Client: The target is a DUF4397 domain-containing protein from Kribbella, possibly just one domain of it.

Target sequence: MDGQDSGVPVDAVRAGPGQFRLAAERVEIDLLFATGGQTFRVISRPVDIGSGRYLVTVAVVAGPGAGSQLTVQVQVGSRLNRGRP

Starting binder: SLDEEVLRIFERKFRRVKDPESREEFINIVRTLLRKGKGRRLRNVLRLAKNKKISKETIRMLAQEIFREIGVPLSTALNIIYIIINVDPDDEEQ

The two are predicted to dock like this:
């Protein structure tokens, strides 16, 4: 991935928050992802609600409401933004 | 009775929960609340959740208090509250 030489200079660019595709095995405690200006860490065992959807309780670790908890739905196969600790 | 009505609504919502262990846990929490006399408060929360003009935060705060009174862990309560707010009990299949 570094050293891409397609006429674009070697990346002095660091990856900012990138996206990843959520795999089923990553739906677990300590998963980090970002959305809507917040970064979340999964802190509970996921609840399978069918069709590749899971409920997870997350802690907000950065952004508005840091320190709070909430439940969100995540979808296997969707693109999520990487979270940073 | 009121308690039977409340339980039926939650049973229908919890059909969405495909993990049998979690589904049984959530049902048992609702049964415990009903045995502790919380049926009217649960019914009120369910009715408020159907009113799109009521903020989701208000619904969460009211419901959290009910679950806290019997010591339900916060993450479990938040999962059930998500289902209260977002799962239609009349939706037969997803």
């Amino acid at each position: 991935m570094d050293g891409q030489d397609s006429g674009v200079p070697v990346d002095a660019v660091r990856a900012g928050p990138g996206q990843f595709r959520l795999a089923a095995e990553r739906v677990e405690i300590d998963l980090l992802f970002a959305t809507g200006g917040q970064t979340f860490r999964v802190i509970s065992r996921p609840v399978d609600i069918g069709s590749g959807r899971y409920l997870v309780t997350v802690a907000v670790v950065a952004g508005p409401g840091a320190g709070s908890q909430l439940t969100v739905q995540v979808q296997v196969g969707s693109r999520l933004n990487r979270g940073r600790p | 009775s009121l308690d039977e009505e409340v339980l039926r609504i939650f049973e229908r919502k919890f059909r969405r929960v495909k993990d049998p262990e979690s589904r049984e846990e959530f049902i048992n929490i609702v049964r415990t609340l009903l045995r502790k006399g919380k049926g009217r408060r649960l019914r009120n929360v369910l009715r408020l959740a159907k009113n799109k003009k009521i903020s989701k935060e208000t619904i969460r705060m009211l419901a959290q208090e009910i679950f806290r009174e019997i010591g339900v862990p916060l993450s479990t309560a938040l999962n059930i509250i998500y289902i209260i707010i977002n799962v239609d009990p009349d939706d037969e299949e997803q």

Consultant: Every structure and binding change discussed here comes from computation rather than measurement.

Client: The first trial pairs N79M with N86Y in the binder's fifth helix. N79 hydrogen-bonds to the target's T57 and T71, while N86 has no steady contact. What is the outlook for complex formation?

Consultant: It is predicted to be favoured, so this variant becomes the current lead. M79 keeps a backbone hydrogen bond with T71 and lies against the target's V47, L55 and V56, though binder Y82 loses its bond to target Q73. Y86 makes no lasting contact. A flexible, nonpolar methionine plausibly suits that hydrophobic patch, but the two substitutions share the credit.

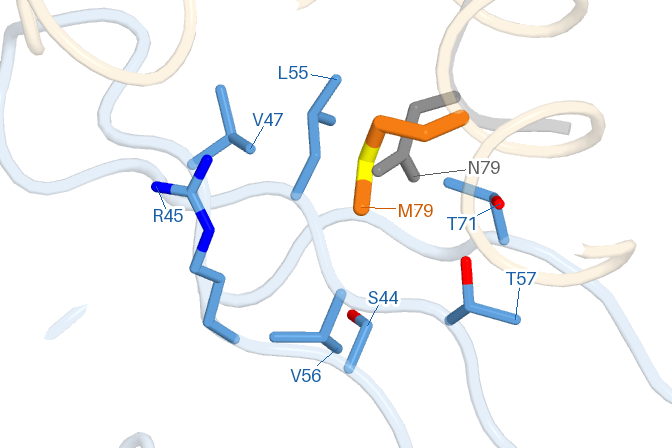
N79M, with the old side chain gray, the new one orange, and target residues including V47, L55, V56, T57 and T71 blue. In every panel, a dashed line is a polar contact in that particular model; only those that persist from model to model count as bonds in the text.

Client: Binder I9, in the first helix, has no steady contact with the target. Tighter or looser after I9T?

Consultant: Neither, really, by prediction, and the lead stands. T9 also stays clear of the target, which probably explains why a smaller, more polar side chain makes little difference.

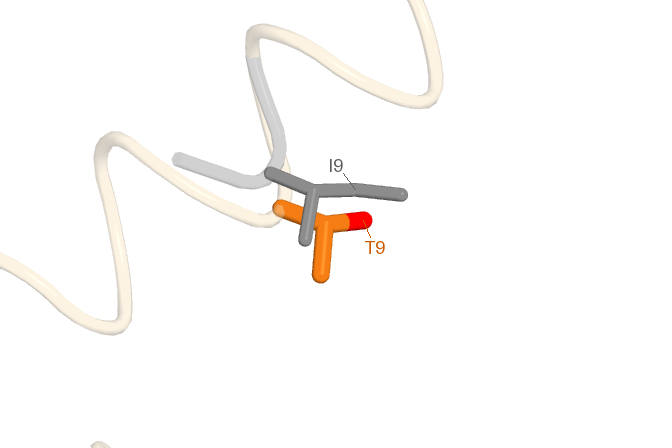
I9T, with no target residue near enough to be drawn.

Client: Binder M79 sits on the V47, L55 and V56 patch, and Y82, in the same helix, rests on the target's L55 and T71. If an M79F and Y82L variant were built, would it beat the current lead?

Consultant: Probably not; it is expected to fall far short. No reliable bound arrangement emerges, so there are no new contacts to read. A rigid ring might crowd position 79, or leucine might cover too little at 82, but this trial cannot separate them.

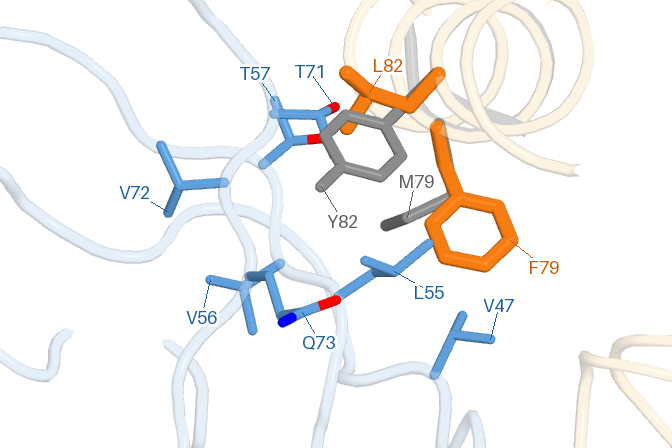
M79F and Y82L laid onto the earlier design's pose, with target V47, L55, V56, T57, T71, V72 and Q73.

Client: Binder K18, in a loop, bonds backbone to backbone with the target's D48 and lies along D48, I49 and G50. What does K18A do to binding?

Consultant: It severely impairs predicted binding. A18 keeps the backbone bond and still touches D48, but no longer reaches I49 or G50. The side chain therefore seems to matter, through its length, its positive charge beside the acidic D48, or both.

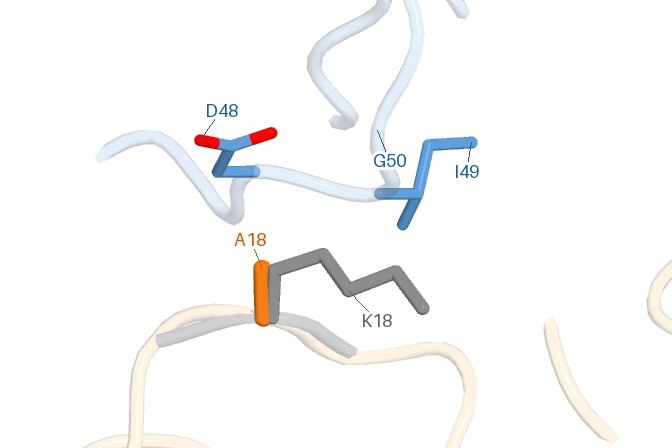
K18A beside target D48, I49 and G50.

Client: Binder F26, in the second helix, leans on the target's V47, and Y82 on L55 and T71. Are F26Y and Y82R together predicted to strengthen or weaken binding?

Consultant: They are predicted to weaken it greatly, and the binder cannot be placed with any certainty. Both bring more polar groups to hydrophobic surfaces, where shedding water could be costly. Either or both may be responsible.

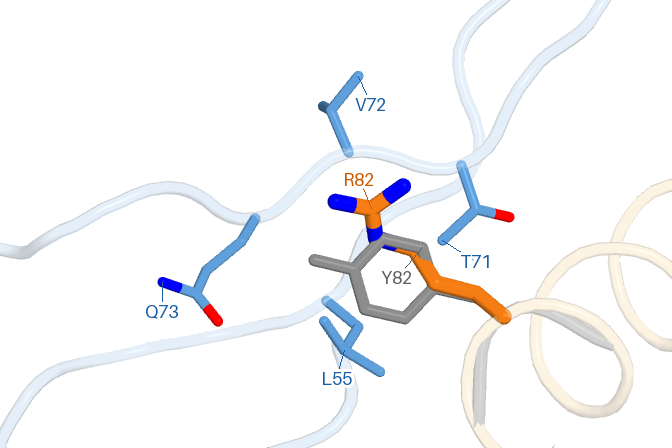
Y82R laid onto the earlier design's pose, with target L55, T71, V72 and Q73.

Client: I'm deciding whether to order E21I. Binder E21, in the second helix, makes no lasting target contact. Would it bind better or worse than the current lead?

Consultant: Neither; it is computed to be about the same, so the lead is unchanged. I21 only grazes the target's R45, probably burying too little surface to help.

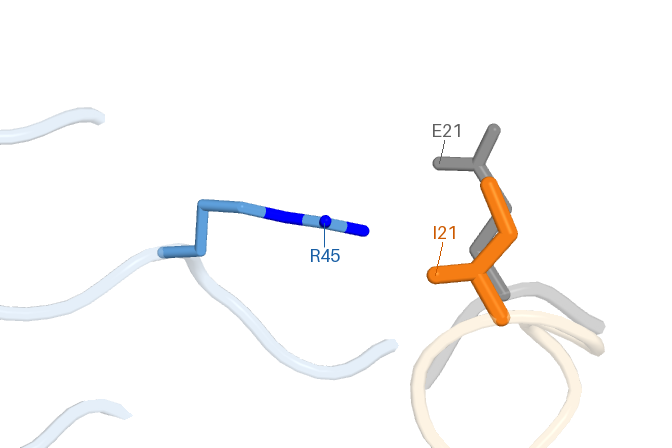
E21I near target R45.

Client: Back to binder K18, which runs along the target's D48, I49 and G50. How should K18R affect complex formation?

Consultant: It is predicted to leave it essentially unaffected, and the lead keeps lysine. R18 preserves the backbone bond and the contacts with D48 and I49, though not G50. Given alanine's result, this suggests that a long, positive side chain serves here and that touching G50 is optional.

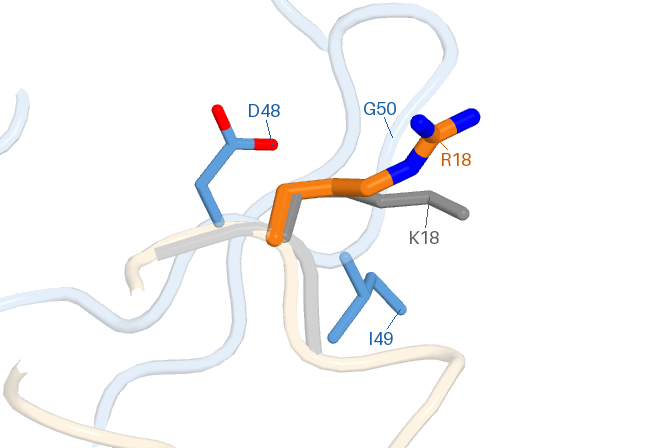
K18R, with the old binder laid onto the new pose, beside target D48, I49 and G50.

Client: Binder I83, in the fifth helix, sits against the target's L55. Does I83K make binding tighter or looser?

Consultant: Much looser, according to the prediction, with no trustworthy bound structure. Lysine would put a charge against a hydrophobic leucine, likely a poor exchange for isoleucine's nonpolar contact.

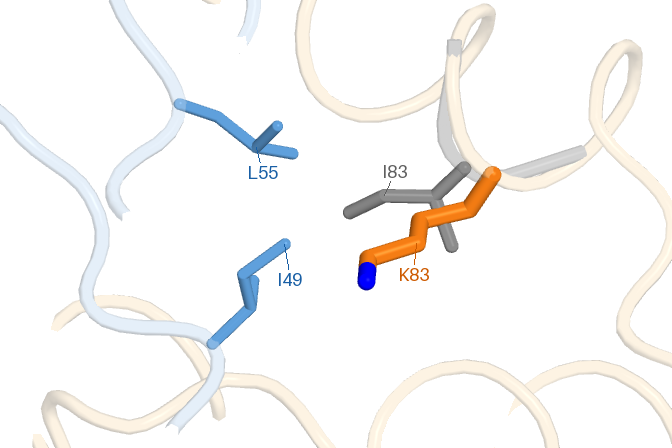
I83K laid onto the earlier design's pose, with target I49 and L55.

Client: Binder V87, in the loop after that helix, has no steady target contact. Would V87L, if built, outdo the current lead?

Consultant: Most likely, yes: predicted binding improves, and V87L is carried forward. L87 reaches the target's I49. Binder Y82 also regains its packing and hydrogen bond with target Q73, and binder Q94 forms a backbone bond with target S51. Leucine's extra carbon probably bridges a gap to I49 that valine cannot.

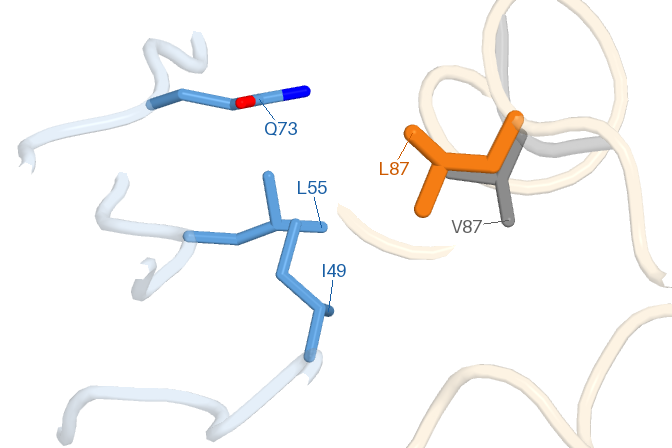
V87L with target I49, L55 and Q73.

Client: Binder R16, in the first helix, sits near the target's R53, which is also positive. Explain the effect of R16K.

Consultant: It leaves predicted binding about unchanged, so R16 stays. K16 just brushes the target's D48 and I49, while the binder's Y82 packing with Q73 and Q94 bond with S51 drop out. Lysine keeps the charge, so any repulsion could persist.

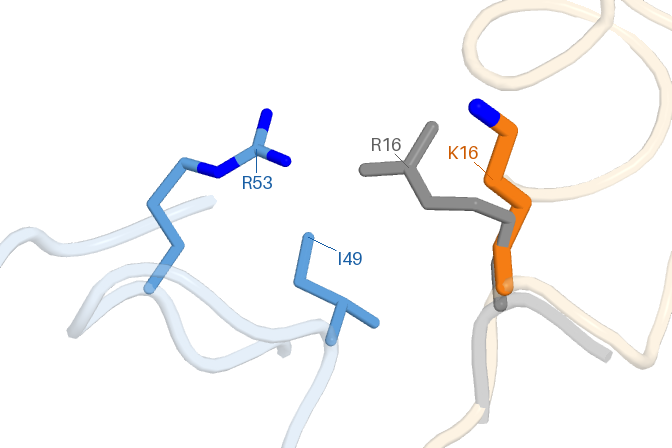
R16K with target I49 and R53.

Client: Binder V17, in the loop beside K18, touches the target's V47. Is V17A expected to strengthen or weaken binding?

Consultant: Neither; predicted binding holds about level, and the lead remains. A17 only skims V47 and D48, and the Q94 bond goes. Meanwhile binder D19 bonds to the backbone of target D48, binder E25 forms a salt bridge with target R45, and binder S75 gains a backbone bond with target Q69. These may compensate, or valine may simply contribute little.

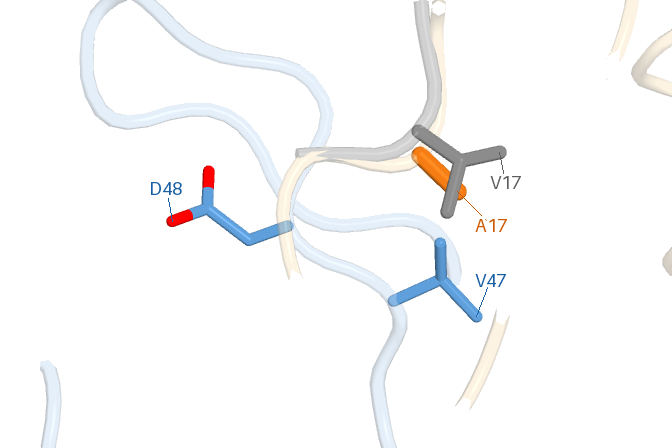
V17A beside target V47 and D48.

Client: Suppose I order R16Q, again replacing the binder arginine near the target's R53. Better or worse than the current lead?

Consultant: About the same, as modelled, so it is not adopted. Q16 makes glancing contact with D48 and I49, and the same Y82 and Q94 contacts lapse as with lysine. Since a neutral residue does no better than a positive one, repulsion from R53 appears to cost little.

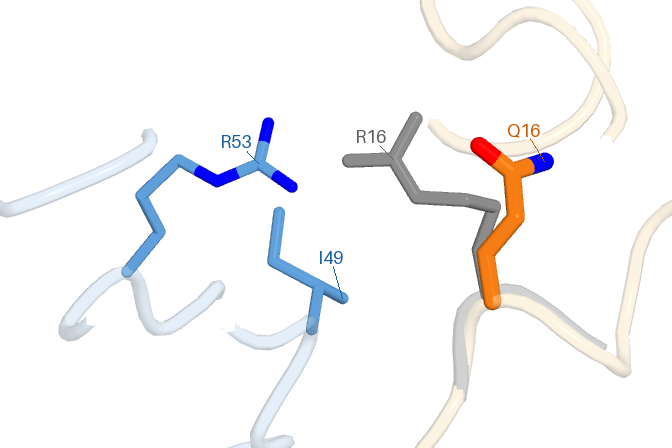
R16Q with target I49 and R53.

Client: Binder L87 rests on the target's I49. What do you expect L87Y to do to complex formation?

Consultant: It is predicted to be disfavoured. Y87 still meets I49 and hydrogen-bonds to target Q73, and binder D19, S22 and E25 engage target R45. However, binder Y82 loses its hold on Q73, and M79 comes off L55. The larger ring may compete with Y82 and disturb the central packing, outweighing the added polar contacts.

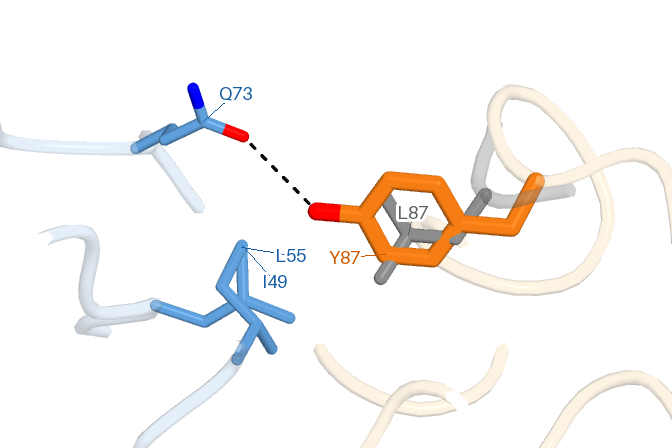
L87Y with target I49, L55 and Q73.

Client: Binder Y82 lies across the target's L55, T71 and Q73, hydrogen-bonding to Q73. Tighter or looser with Y82L alone?

Consultant: Far looser, the prediction says. L82 touches L55 and T71 but loses Q73, and binder M79 loses both its L55 contact and its backbone bond with T71. Tyrosine's broad ring and hydroxyl seem to steady this whole region. This substitution could also account for the earlier result with M79F, leaving phenylalanine at 79 unjudged.

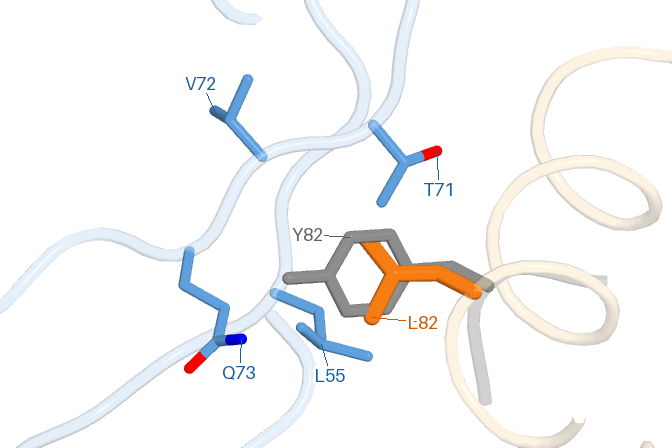
Y82L with target L55, T71, V72 and Q73.

Client: Binder F26 contacts the target's V47, and M79 covers V47, L55 and V56. Would a variant with F26M and M79A beat the current lead?

Consultant: Probably not; it is predicted to fall short. M26 still reaches V47, but A79 retains only the backbone bond with T71. The Y82 packing with Q73 and the Q94 bond with S51 also go. Uncovering the hydrophobic patch is a plausible cause, although F26M may contribute.

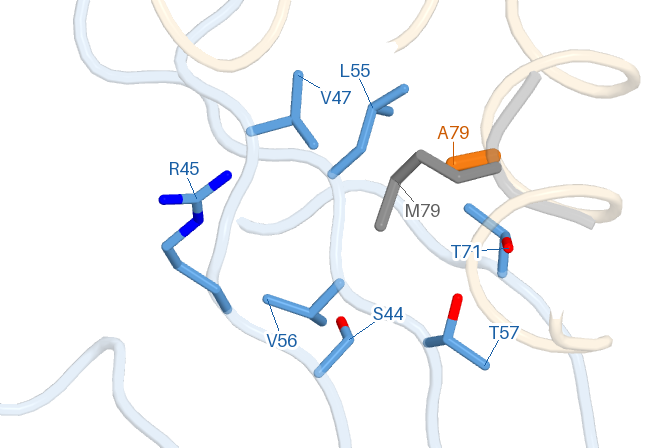
M79A with target residues including V47, L55, V56, T57 and T71.

Client: Binder E93, in the tail, makes a backbone hydrogen bond with the target's S51. What does E93S do?

Consultant: It enhances predicted binding, and this variant takes over as the current lead. S93 only lightly meets the target's R53, and the bonds from positions 93 and 94 to S51 disappear. Binder E92 gains a backbone bond with R53, and binder E25 a salt bridge with R45. The tail may settle more favourably, but serine's own contacts do not explain the gain.

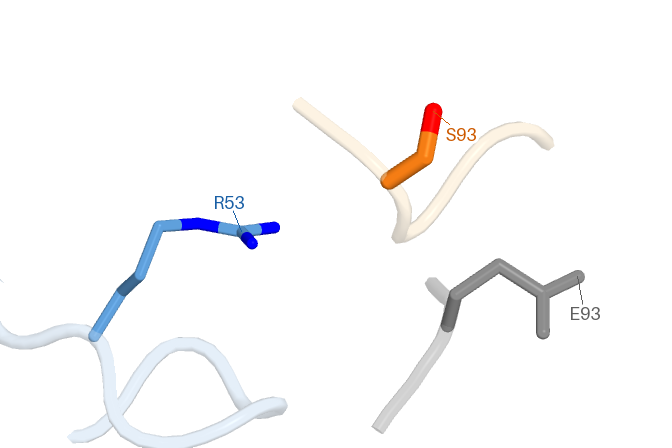
E93S, with the old binder laid onto the new pose, near target R53.

Client: Binder K18 still bonds to the backbone of target D48 and lies along D48, I49 and G50. Is K18M predicted to strengthen or weaken binding?

Consultant: It is predicted to weaken it sharply, with no dependable placement on the target. Methionine offers similar length without the charge. As arginine is tolerated and alanine is not, positive charge seems important, perhaps through attraction to D48, although no salt bridge appears there.

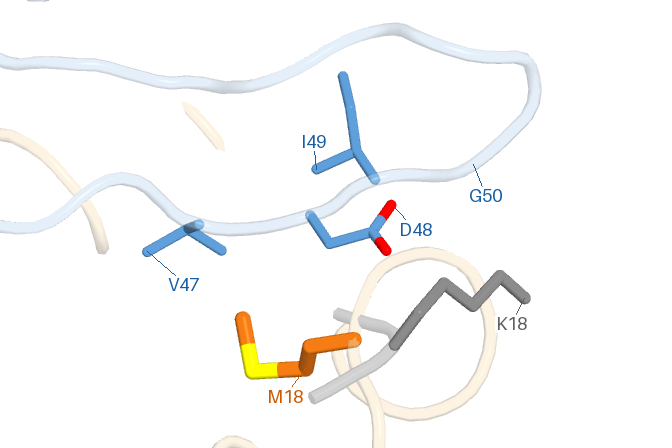
K18M laid onto the earlier design's pose, with target V47, D48, I49 and G50.

Client: Which design comes out best overall?

Consultant: The one carrying N79M, N86Y, V87L and E93S. It is predicted to bind far better than the starting binder, and its modelled interface is confident.

Final sequence: SLDEEVLRIFERKFRRVKDPESREEFINIVRTLLRKGKGRRLRNVLRLAKNKKISKETIRMLAQEIFREIGVPLSTALMIIYIIIYLDPDDESQ

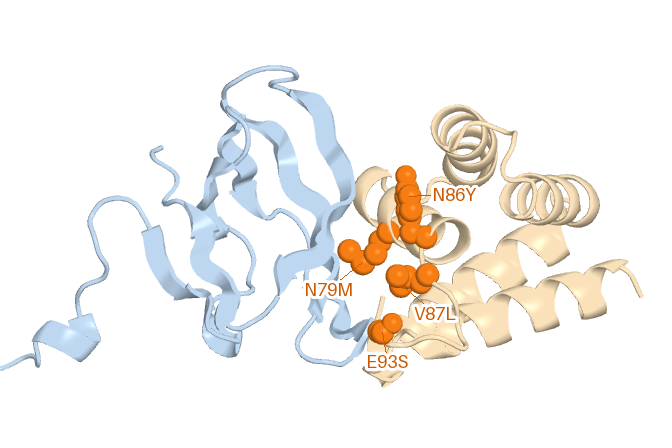
The whole final complex, with the target pale blue, the binder pale orange and the side chains that differ from the start as orange spheres.

Client: So what does this target want from a binder?

Consultant: The predictions favour nonpolar cover over the target's strand residues V47, I49, L55 and V56. On the binder, that means isoleucine at 83 against L55 and leucine at 87 reaching I49. Methionine at 79 and phenylalanine at 26 also cover this surface, though neither position is varied alone. They favour tyrosine at 82, spanning L55 and T71 and bonding to Q73, and lysine or arginine at 18, where the backbone pairs with D48.

Around that core, binder L74, S75 and L78 meet the target's T57 and Q69, E25 pairs with R45, and the tail bonds to R53, with serine preferred over glutamate at 93. Binder positions 9, 16, 17 and 21 tolerate the substitutions tried. The predictions argue against an uncharged residue at 18, lysine at 83, leucine at 82 and a ring as bulky as tyrosine at 87.